Interviewer: The target is aspartate 1-decarboxylase, and the binder is a nanobody. Residues are numbered sequentially along each chain.

Target sequence: MNISLLRTKIHRATVTGADLNYEGSVSICPDLIKASGLLMNERVDIYNCNNGARFSTYVIKGKKGEICLNGAAARHVQKGDLVIICSYCGLSMDEAKKHEPTVVFVNAKNKVTEKRKEDRKNNK

Starting nanobody, the first baseline: DVQLQESGGGLVQAGGSLRLSCAASGSVSSLEVLGWWRQAPGKEREFVARIDNQGDILLADSVKGRFTISIDSAENTLALQMNRLKPEDTAVYYCFAFRSDSYWGQGTQVTVSS

Modelled complex:
């Protein structure tokens, strides 16, 4: 039996553009792709902190510092909005017990400020 | 459970200045982001400026060099200093705050006459 767990997320990234006239996707800065471990064409769920929208799309490579929502996804954001970009994975129960999701924190310019596994003070 | 109250809007001639203030009250501890969005008649709401809890500031390109955002943490007050105002800056300006939820003020009108 597999359950769905958070694989990785980019926390509170800044939307730099919205392009209604491009195929549906999210263009993500290469440094954020590398730090998060996101793959090209990976499905992500995006949560807009400003308006509460929740939607899914897939990853493509963007320019440095870029977070651009393309196609239908562009209708859910405006430039300057804060978004949380999440990917989930299917894990067996045994794998899930050992799983630590990757969390990438960024500044207002979409530069990585911290990368960690989901460690808390209660983790041993 | 955050309440936001804007003030400082009004009518000003092009080239003039205004200072907007936003007082935050209620459960204001640990707010992560504070900022300003604006909406001109017939347009979608657009980003103006924001500041996060680490002091990182982002300004929209259209206001860089003219607007300054700051926070007085002792009074929980967000400010937007707007200099060299243009008629295209005419809009309702909304204060925004974020923690786990988003909070919006009711807006304050800024009108820039030519």
């Amino acid at each position: 039996m597999n359950i769905s767990l958070l694989r990785t997320k980019i926390h509170r990234a800044t939307v730099t553009g919205a392009d209604l006239n491009y195929e549906g996707s999210v263009s993500i800065c290469p440094d954020l792709i590398k730090a998060s471990g996101l793959l090209m064409n990976e499905r992500v769920d995006i949560y807009n902190c400003n308006n509460g929208a929740r939607f899914s799309t897939y990853v493509i490579k963007g320019k440095k510092g870029e977070i651009c929502l393309n196609g239908a996804a562009a209708r859910h954001v405006q430039k300057g909005d804060l978004v949380i970009i999440c990917s989930y994975c299917g894990l067996s129960m045994d794998e899930a017990k050992k799983h630590e999701p990757t969390v990438v924190f960024v500044n207002a310019k979409n530069k990585v400020t911290e990368k960690r596994k989901e460690d808390r003070k209660n983790n041993k | 459970d955050v309440q936001l109250q804007e003030s400082g809007g009004g009518l000003v001639q092009a080239g003039g200045s205004l200072r907007l203030s936003c007082a935050a009250s209620g459960s204001v501890s640990s707010l992560e982001v504070l900022g300003w969005w604006r909406q001109a008649p017939g347009k979608e709401r657009e980003f103006v400026a924001r500041i996060d809890n680490q002091g990182d500031i982002l300004l929209a390109d259209s206001v860089k060099g003219r607007f300054t955002i700051s926070i007085d943490s002792a009074e929980n007050t967000l400010a937007l200093q707007m200099n060299r105002l243009k008629p295209e800056d005419t809009a309702v300006y909304y204060c925004f705050a974020f923690r786990s939820d988003s909070y919006w003020g009711q807006g304050t009108q800024v009108t820039v006459s030519s």

Every effect discussed here is computed, judged from how favourable the interface looks in a modelled structure of the complex, and nothing has been measured.

Interviewer: The first trial is F96N, in CDR3. What happens when that phenylalanine becomes asparagine?

Designer: F96N is a poorer predicted binder, so the baseline stays as it is. In the baseline, Phe96 packs against the target's Asn50. With asparagine there, the model no longer places the interface with confidence, so no new contacts can be read. A likely reason is the loss of a broad aromatic surface, which a small polar side chain can't replace.

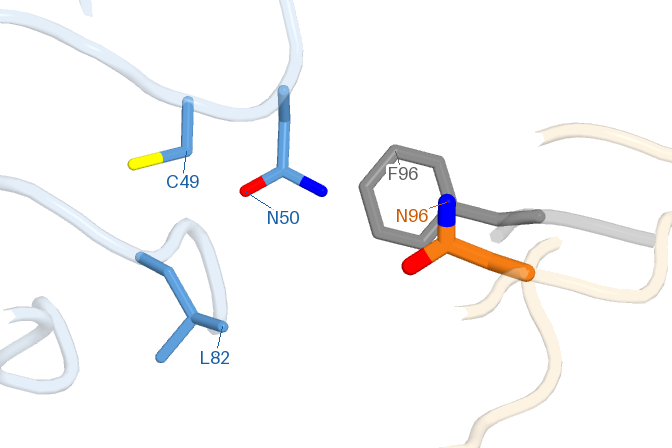
Close-up of F96N beside the target's Cys49, Asn50 and Leu82, with the old side chain gray, the new one orange and the target blue. Dashes in these pictures mark polar contacts in a single prediction; the discussion ignores those that don't recur across predictions.

Interviewer: Next is L58F, in CDR2, which trades one hydrophobic side chain for a larger, aromatic one.

Designer: This edit underperforms in silico and is not kept. Leu58 makes only light contact with the target's Thr14 and Ala108, and the phenylalanine version has no reliable pose to compare. Perhaps the extra bulk is hard to fit here, though the contacts can't confirm it.

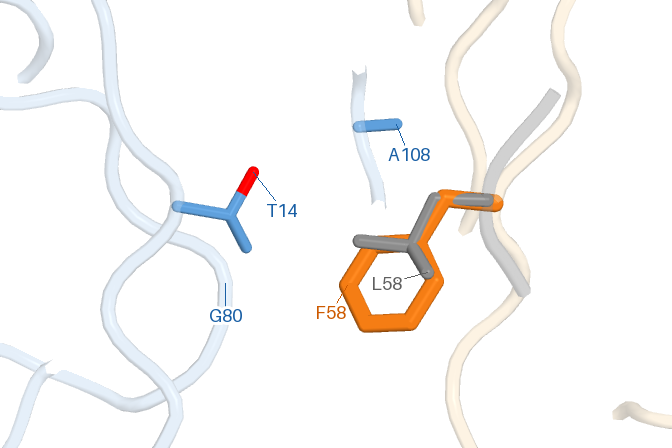
Close-up of L58F beside the target's Thr14, Gly80 and Ala108.

Interviewer: The third trial is R50S, also in CDR2: a long, positively charged side chain gives way to a very short one.

Designer: The prediction is weaker binding, and Arg50 remains. That arginine does several jobs in the baseline: its side chain hydrogen-bonds to the target's Thr14 and to the backbone of Gly80, and it packs on Thr14 and Leu82. The serine variant yields no trustworthy pose, but serine is probably too short to cover the same ground.

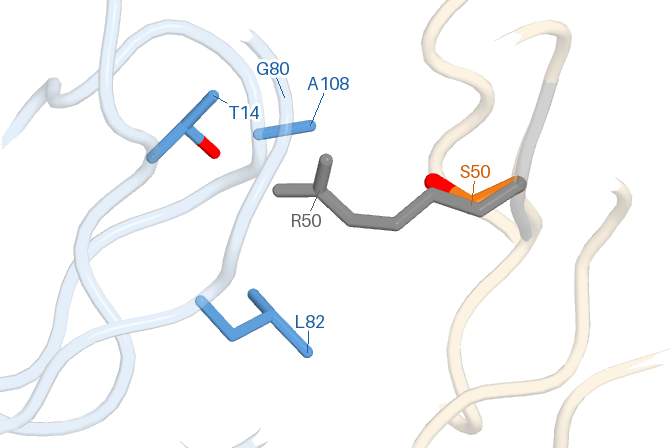
R50S laid onto the earlier design's pose, beside the target's Thr14, Gly80, Leu82 and Ala108.

Interviewer: Back to position 96, this time with a negative charge: F96D.

Designer: A predicted loss again, and the edit is dropped. Phe96 still has its packing on the target's Asn50 to lose, and the model can't settle where the aspartate version sits. As with asparagine, the aromatic surface is gone, and a charge seems no substitute for it.

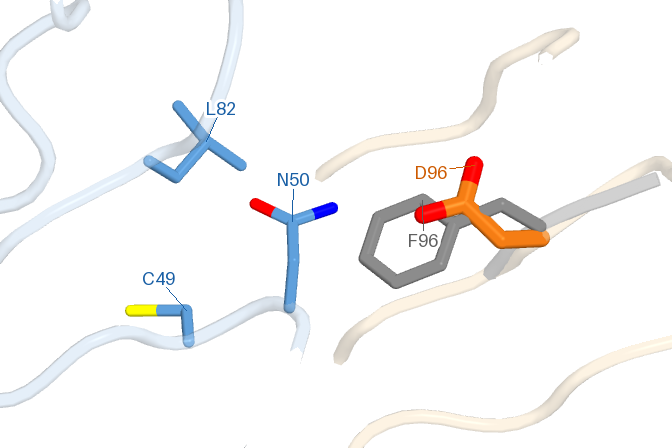
F96D laid onto the earlier design's pose, beside the target's Cys49, Asn50 and Leu82.

Interviewer: S102N is the fifth trial, in CDR3. Both side chains are polar and can hydrogen-bond.

Designer: Even so, S102N is predicted to bind more weakly, and the baseline is unchanged. The side chain of Ser102 hydrogen-bonds to the backbone of the target's Cys49. Whether asparagine keeps that bond is unclear, since its pose is uncertain. Its larger size is a plausible problem.

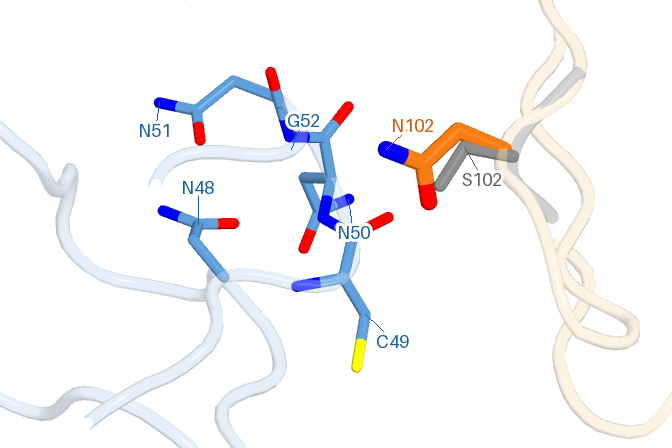
S102N laid onto the earlier design's pose, beside the target's Asn48, Cys49, Asn50, Asn51 and Gly52.

Interviewer: Now CDR1, with E32L. A negative charge becomes a hydrophobic side chain of similar size.

Designer: The leucine version is a poorer predicted binder and is set aside. In the baseline, Glu32 forms a salt bridge with the target's Arg12 and packs on it too. Leucine has no charge to offer that arginine, which probably accounts for the drop, although its own contacts can't be read with confidence.

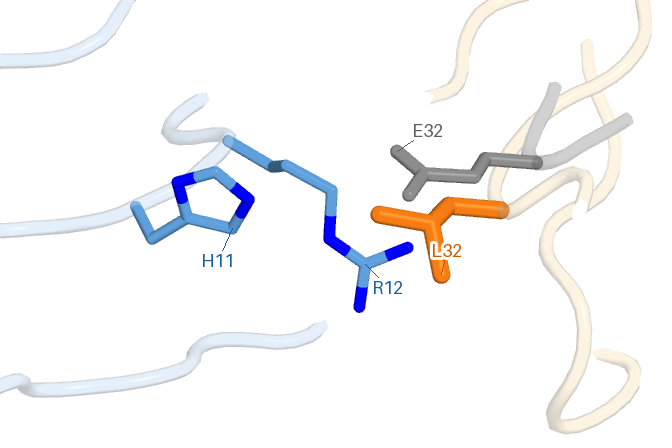
Close-up of E32L beside the target's His11 and Arg12.

Interviewer: L58E returns to position 58, putting a negative charge where phenylalanine was tried before.

Designer: This one underperforms too, so Leu58 stays. The leucine's light touch on the target's Thr14 and Ala108 is all there is to go on, because the glutamate variant lacks a dependable pose. Swapping a hydrophobic side chain for a charged one may cost more here than any new attraction returns.

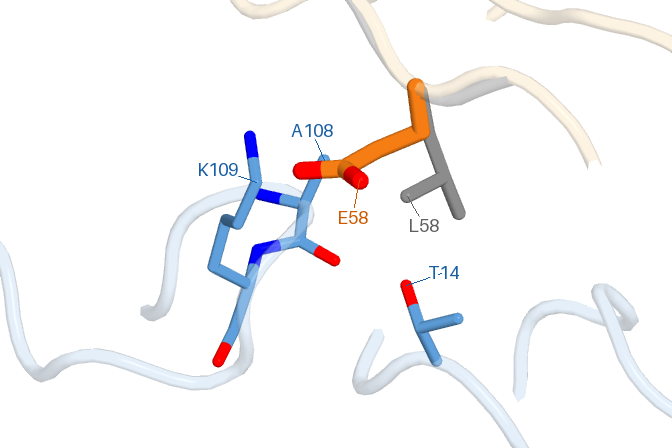
L58E laid onto the earlier design's pose, beside the target's Thr14, Ala108 and Lys109.

Interviewer: The eighth trial, F96L, keeps position 96 hydrophobic but removes the aromatic ring.

Designer: It still gives a predicted loss, and the baseline holds. Phe96 packs on the target's Asn50, while the leucine variant's placement is too uncertain to interpret. Taken with the asparagine and aspartate trials, this suggests that being hydrophobic is not enough and that the flat aromatic ring itself matters.

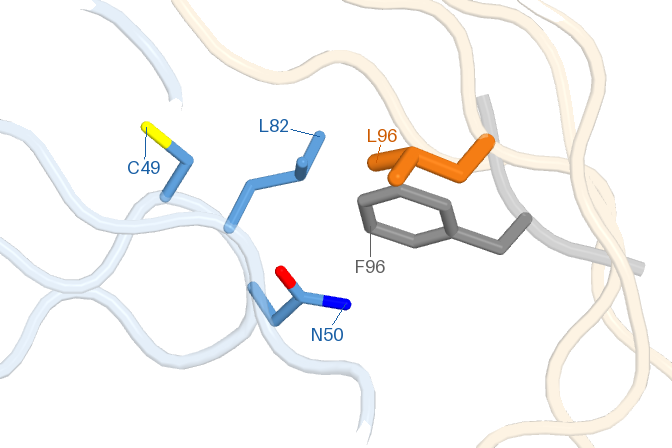
Close-up of F96L beside the target's Cys49, Asn50 and Leu82.

Interviewer: R50N offers position 50 a polar side chain, longer than serine but shorter than arginine.

Designer: R50N is predicted to bind more weakly, and it is not carried forward. At stake are the same arginine contacts: hydrogen bonds to the target's Thr14 and the Gly80 backbone, plus packing on Thr14 and Leu82. No firm pose emerges for asparagine, but like serine it is uncharged and probably falls short.

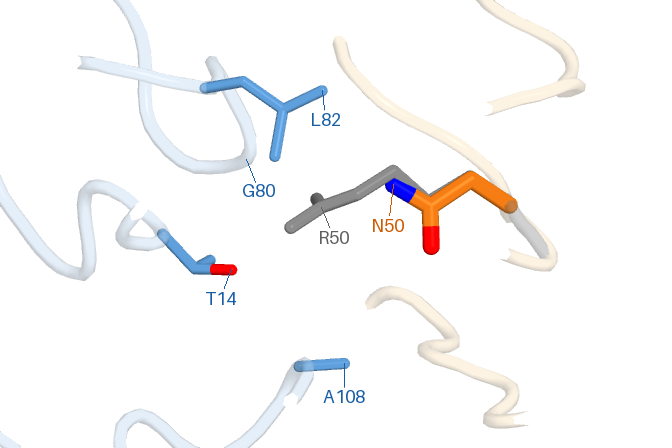
R50N laid onto the earlier design's pose, beside the target's Thr14, Gly80, Leu82 and Ala108.

Interviewer: In the tenth trial, D56V, a charged CDR2 side chain becomes a compact hydrophobic one.

Designer: D56V outperforms the baseline in silico and becomes the new baseline. Asp56 only grazes the target's Asn107 and Ala108, whereas Val56 packs on both and on Lys109. Elsewhere in the binder, Glu32 gains a hydrogen bond to the target's His11, Asp52 one to the backbone of Ala108, and Asn53 one to Arg12. The likeliest reason is that a hydrophobic side chain suits this packing better than a charged one, though those other gains may contribute.

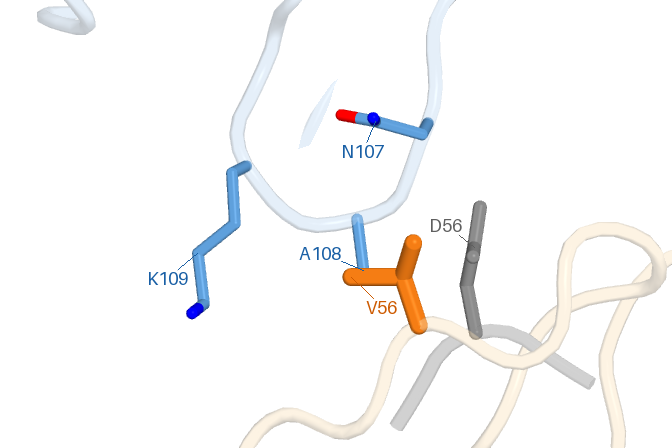
Close-up of D56V beside the target's Asn107, Ala108 and Lys109.

Interviewer: With Val56 in place, the next trial is Q54N, which shortens a CDR2 side chain while keeping its chemistry.

Designer: The shorter side chain makes a poorer predicted binder, so Gln54 is retained. Gln54 has only slight contact with the target's Thr113, and the asparagine version can't be placed confidently. Reduced reach is a possible cause, but such a light contact explains little.

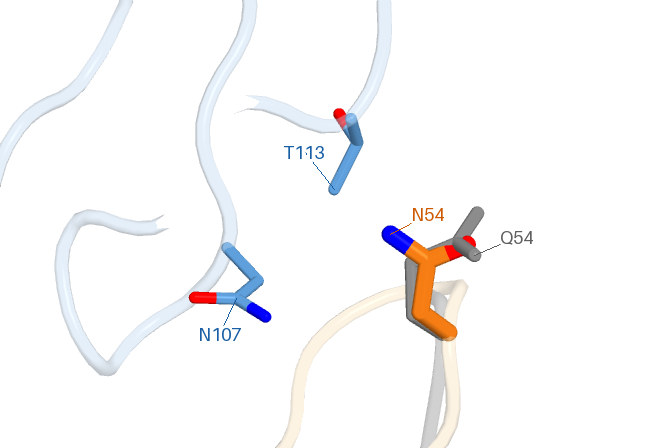
Close-up of Q54N beside the target's Asn107 and Thr113.

Interviewer: L58F comes up a second time, now against the Val56 baseline.

Designer: The outcome repeats: phenylalanine underperforms, and the baseline keeps its leucine. Leu58 now packs on the target's Lys109, so there is more to disturb than before. The new pose is again unreliable, but extra bulk remains a reasonable suspect.

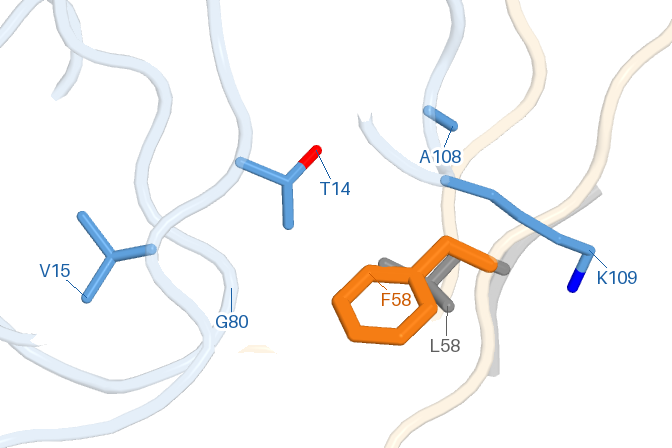
Close-up of L58F beside the target's Thr14, Val15, Gly80, Ala108 and Lys109.

Interviewer: S102V replaces the CDR3 serine with a nonpolar side chain.

Designer: That brings a large predicted loss, and Ser102 stays. Its side chain hydrogen-bonds to the backbone of the target's Cys49. Valine's side chain can't form a hydrogen bond, and it is bulkier as well, so both changes could hurt. The model offers no clear pose that would separate them.

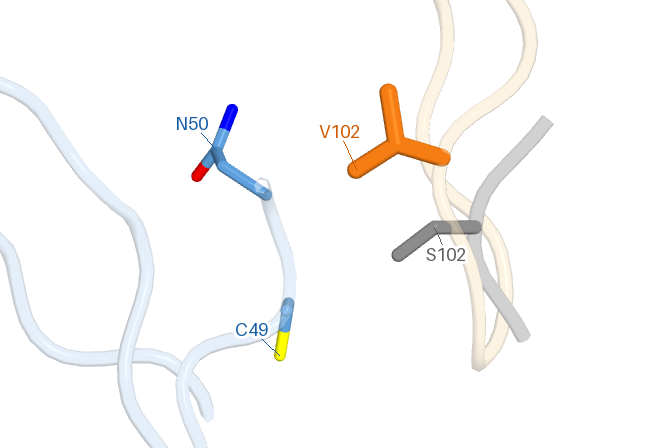
Close-up of S102V beside the target's Cys49 and Asn50.

Interviewer: R50K is the mildest change yet at position 50, since lysine is also long and positively charged.

Designer: R50K is predicted to bind much more tightly, and it joins Val56 in the new baseline. Lys50 keeps every listed contact of the arginine: the hydrogen bonds to the target's Thr14 and the Gly80 backbone, and the packing on Thr14 and Leu82. The one listed gain is elsewhere, where the binder's Asp52 now packs on the target's Ala108. Length and charge may explain why lysine is tolerated, but the contacts don't explain so large an improvement.

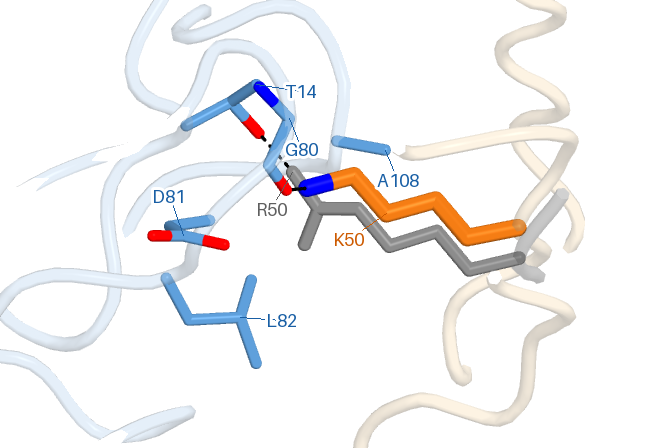
Close-up of R50K beside the target's Thr14, Gly80, Asp81, Leu82 and Ala108.

Interviewer: Q54N gets another trial, against the baseline that carries both Val56 and Lys50.

Designer: This time it is predicted to bind about as well as the baseline, so it isn't adopted. Gln54 packs on the target's Thr113. Asn54 touches that residue only lightly, along with Arg12 and Asn107. Perhaps those scattered contacts offset the shorter reach.

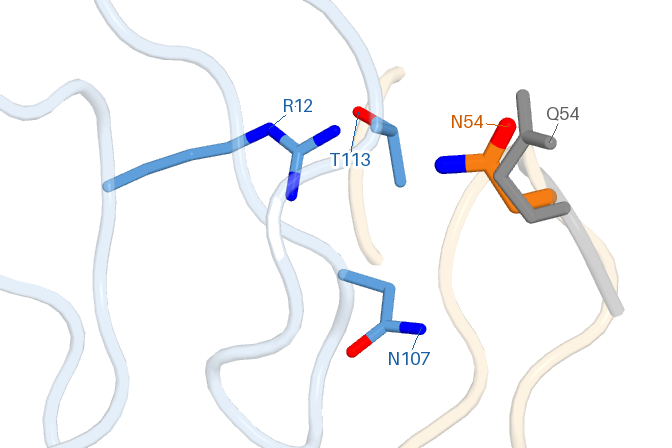
Close-up of Q54N beside the target's Arg12, Asn107 and Thr113.

Interviewer: E32Q keeps nearly the same shape in CDR1 but removes the charge.

Designer: A large predicted loss follows, and Glu32 remains. The glutamate has a salt bridge with the target's Arg12, packs on it, and hydrogen-bonds to His11. Gln32 still packs on Arg12 and hydrogen-bonds to it, but the salt bridge and the His11 bond are gone. The missing negative charge is the natural explanation, and it fits the leucine trial too.

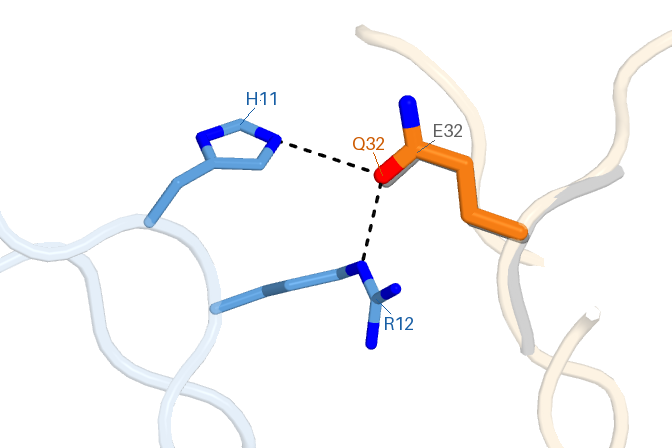
Close-up of E32Q beside the target's His11 and Arg12.

Interviewer: And I57D, which puts a negative charge into CDR2?

Designer: I57D makes no real difference in silico, and the baseline keeps Ile57. Both side chains do little more than brush the target's Lys109. With so little contact either way, the side chain's identity probably matters little.

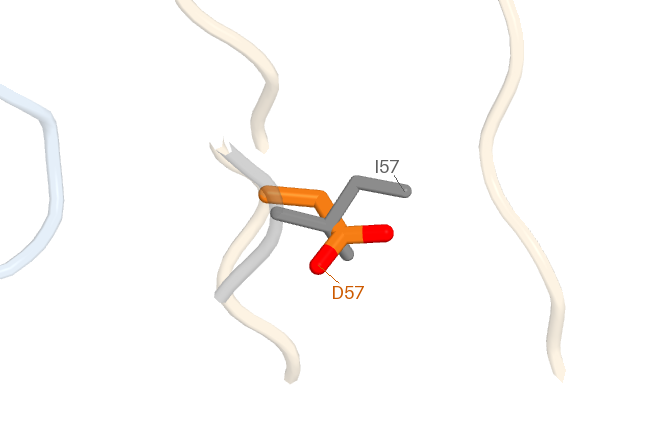
Close-up of I57D, with no target residue close enough to be drawn.

Interviewer: That was the last trial. Which design is the overall best?

Designer: The baseline carrying D56V and R50K. It is a far better predicted binder than the starting nanobody, though its modelled interface is only moderately confident, and whether it really binds is unknown.

Best design: DVQLQESGGGLVQAGGSLRLSCAASGSVSSLEVLGWWRQAPGKEREFVAKIDNQGVILLADSVKGRFTISIDSAENTLALQMNRLKPEDTAVYYCFAFRSDSYWGQGTQVTVSS

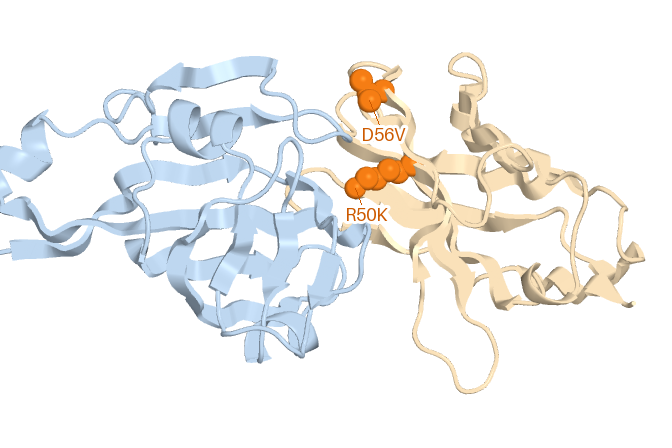
The whole final complex, target pale blue and binder pale orange, with the side chains that differ from the start as orange spheres.

Interviewer: So what does this target want from a binder?

Designer: At position 32, the predictions favor a negative charge facing the target's Arg12; both leucine and glutamine cost binding in the model. At position 50 they favor a long, positively charged side chain that reaches Thr14 and Gly80. Lysine is preferred to arginine, for reasons the contacts don't show, while serine and asparagine do poorly.

Position 56 favors valine over aspartate, packing against Asn107, Ala108 and Lys109, though that rests on one trial. Position 96 favors phenylalanine: asparagine, aspartate and leucine all fall short. Position 102 favors serine, small and able to hydrogen-bond to the Cys49 backbone; asparagine is poorer and valine much poorer.

Leucine is the best choice tried at position 58, where phenylalanine loses twice and glutamate once. Position 54 is less settled, because asparagine loses in one baseline and matches glutamine in the next. Position 57 accepts isoleucine or aspartate about equally.

Other binder residues also hold modelled contacts, including Phe98 on His11, Arg12, Cys49 and Leu82, Trp104 on Asn50, and Asp61 in a salt bridge with Lys79. No trial edits them, so their importance is untested. What the predictions advise against is removing the charge at 32, shortening 50, losing the aromatic ring at 96, or adding bulk at 102.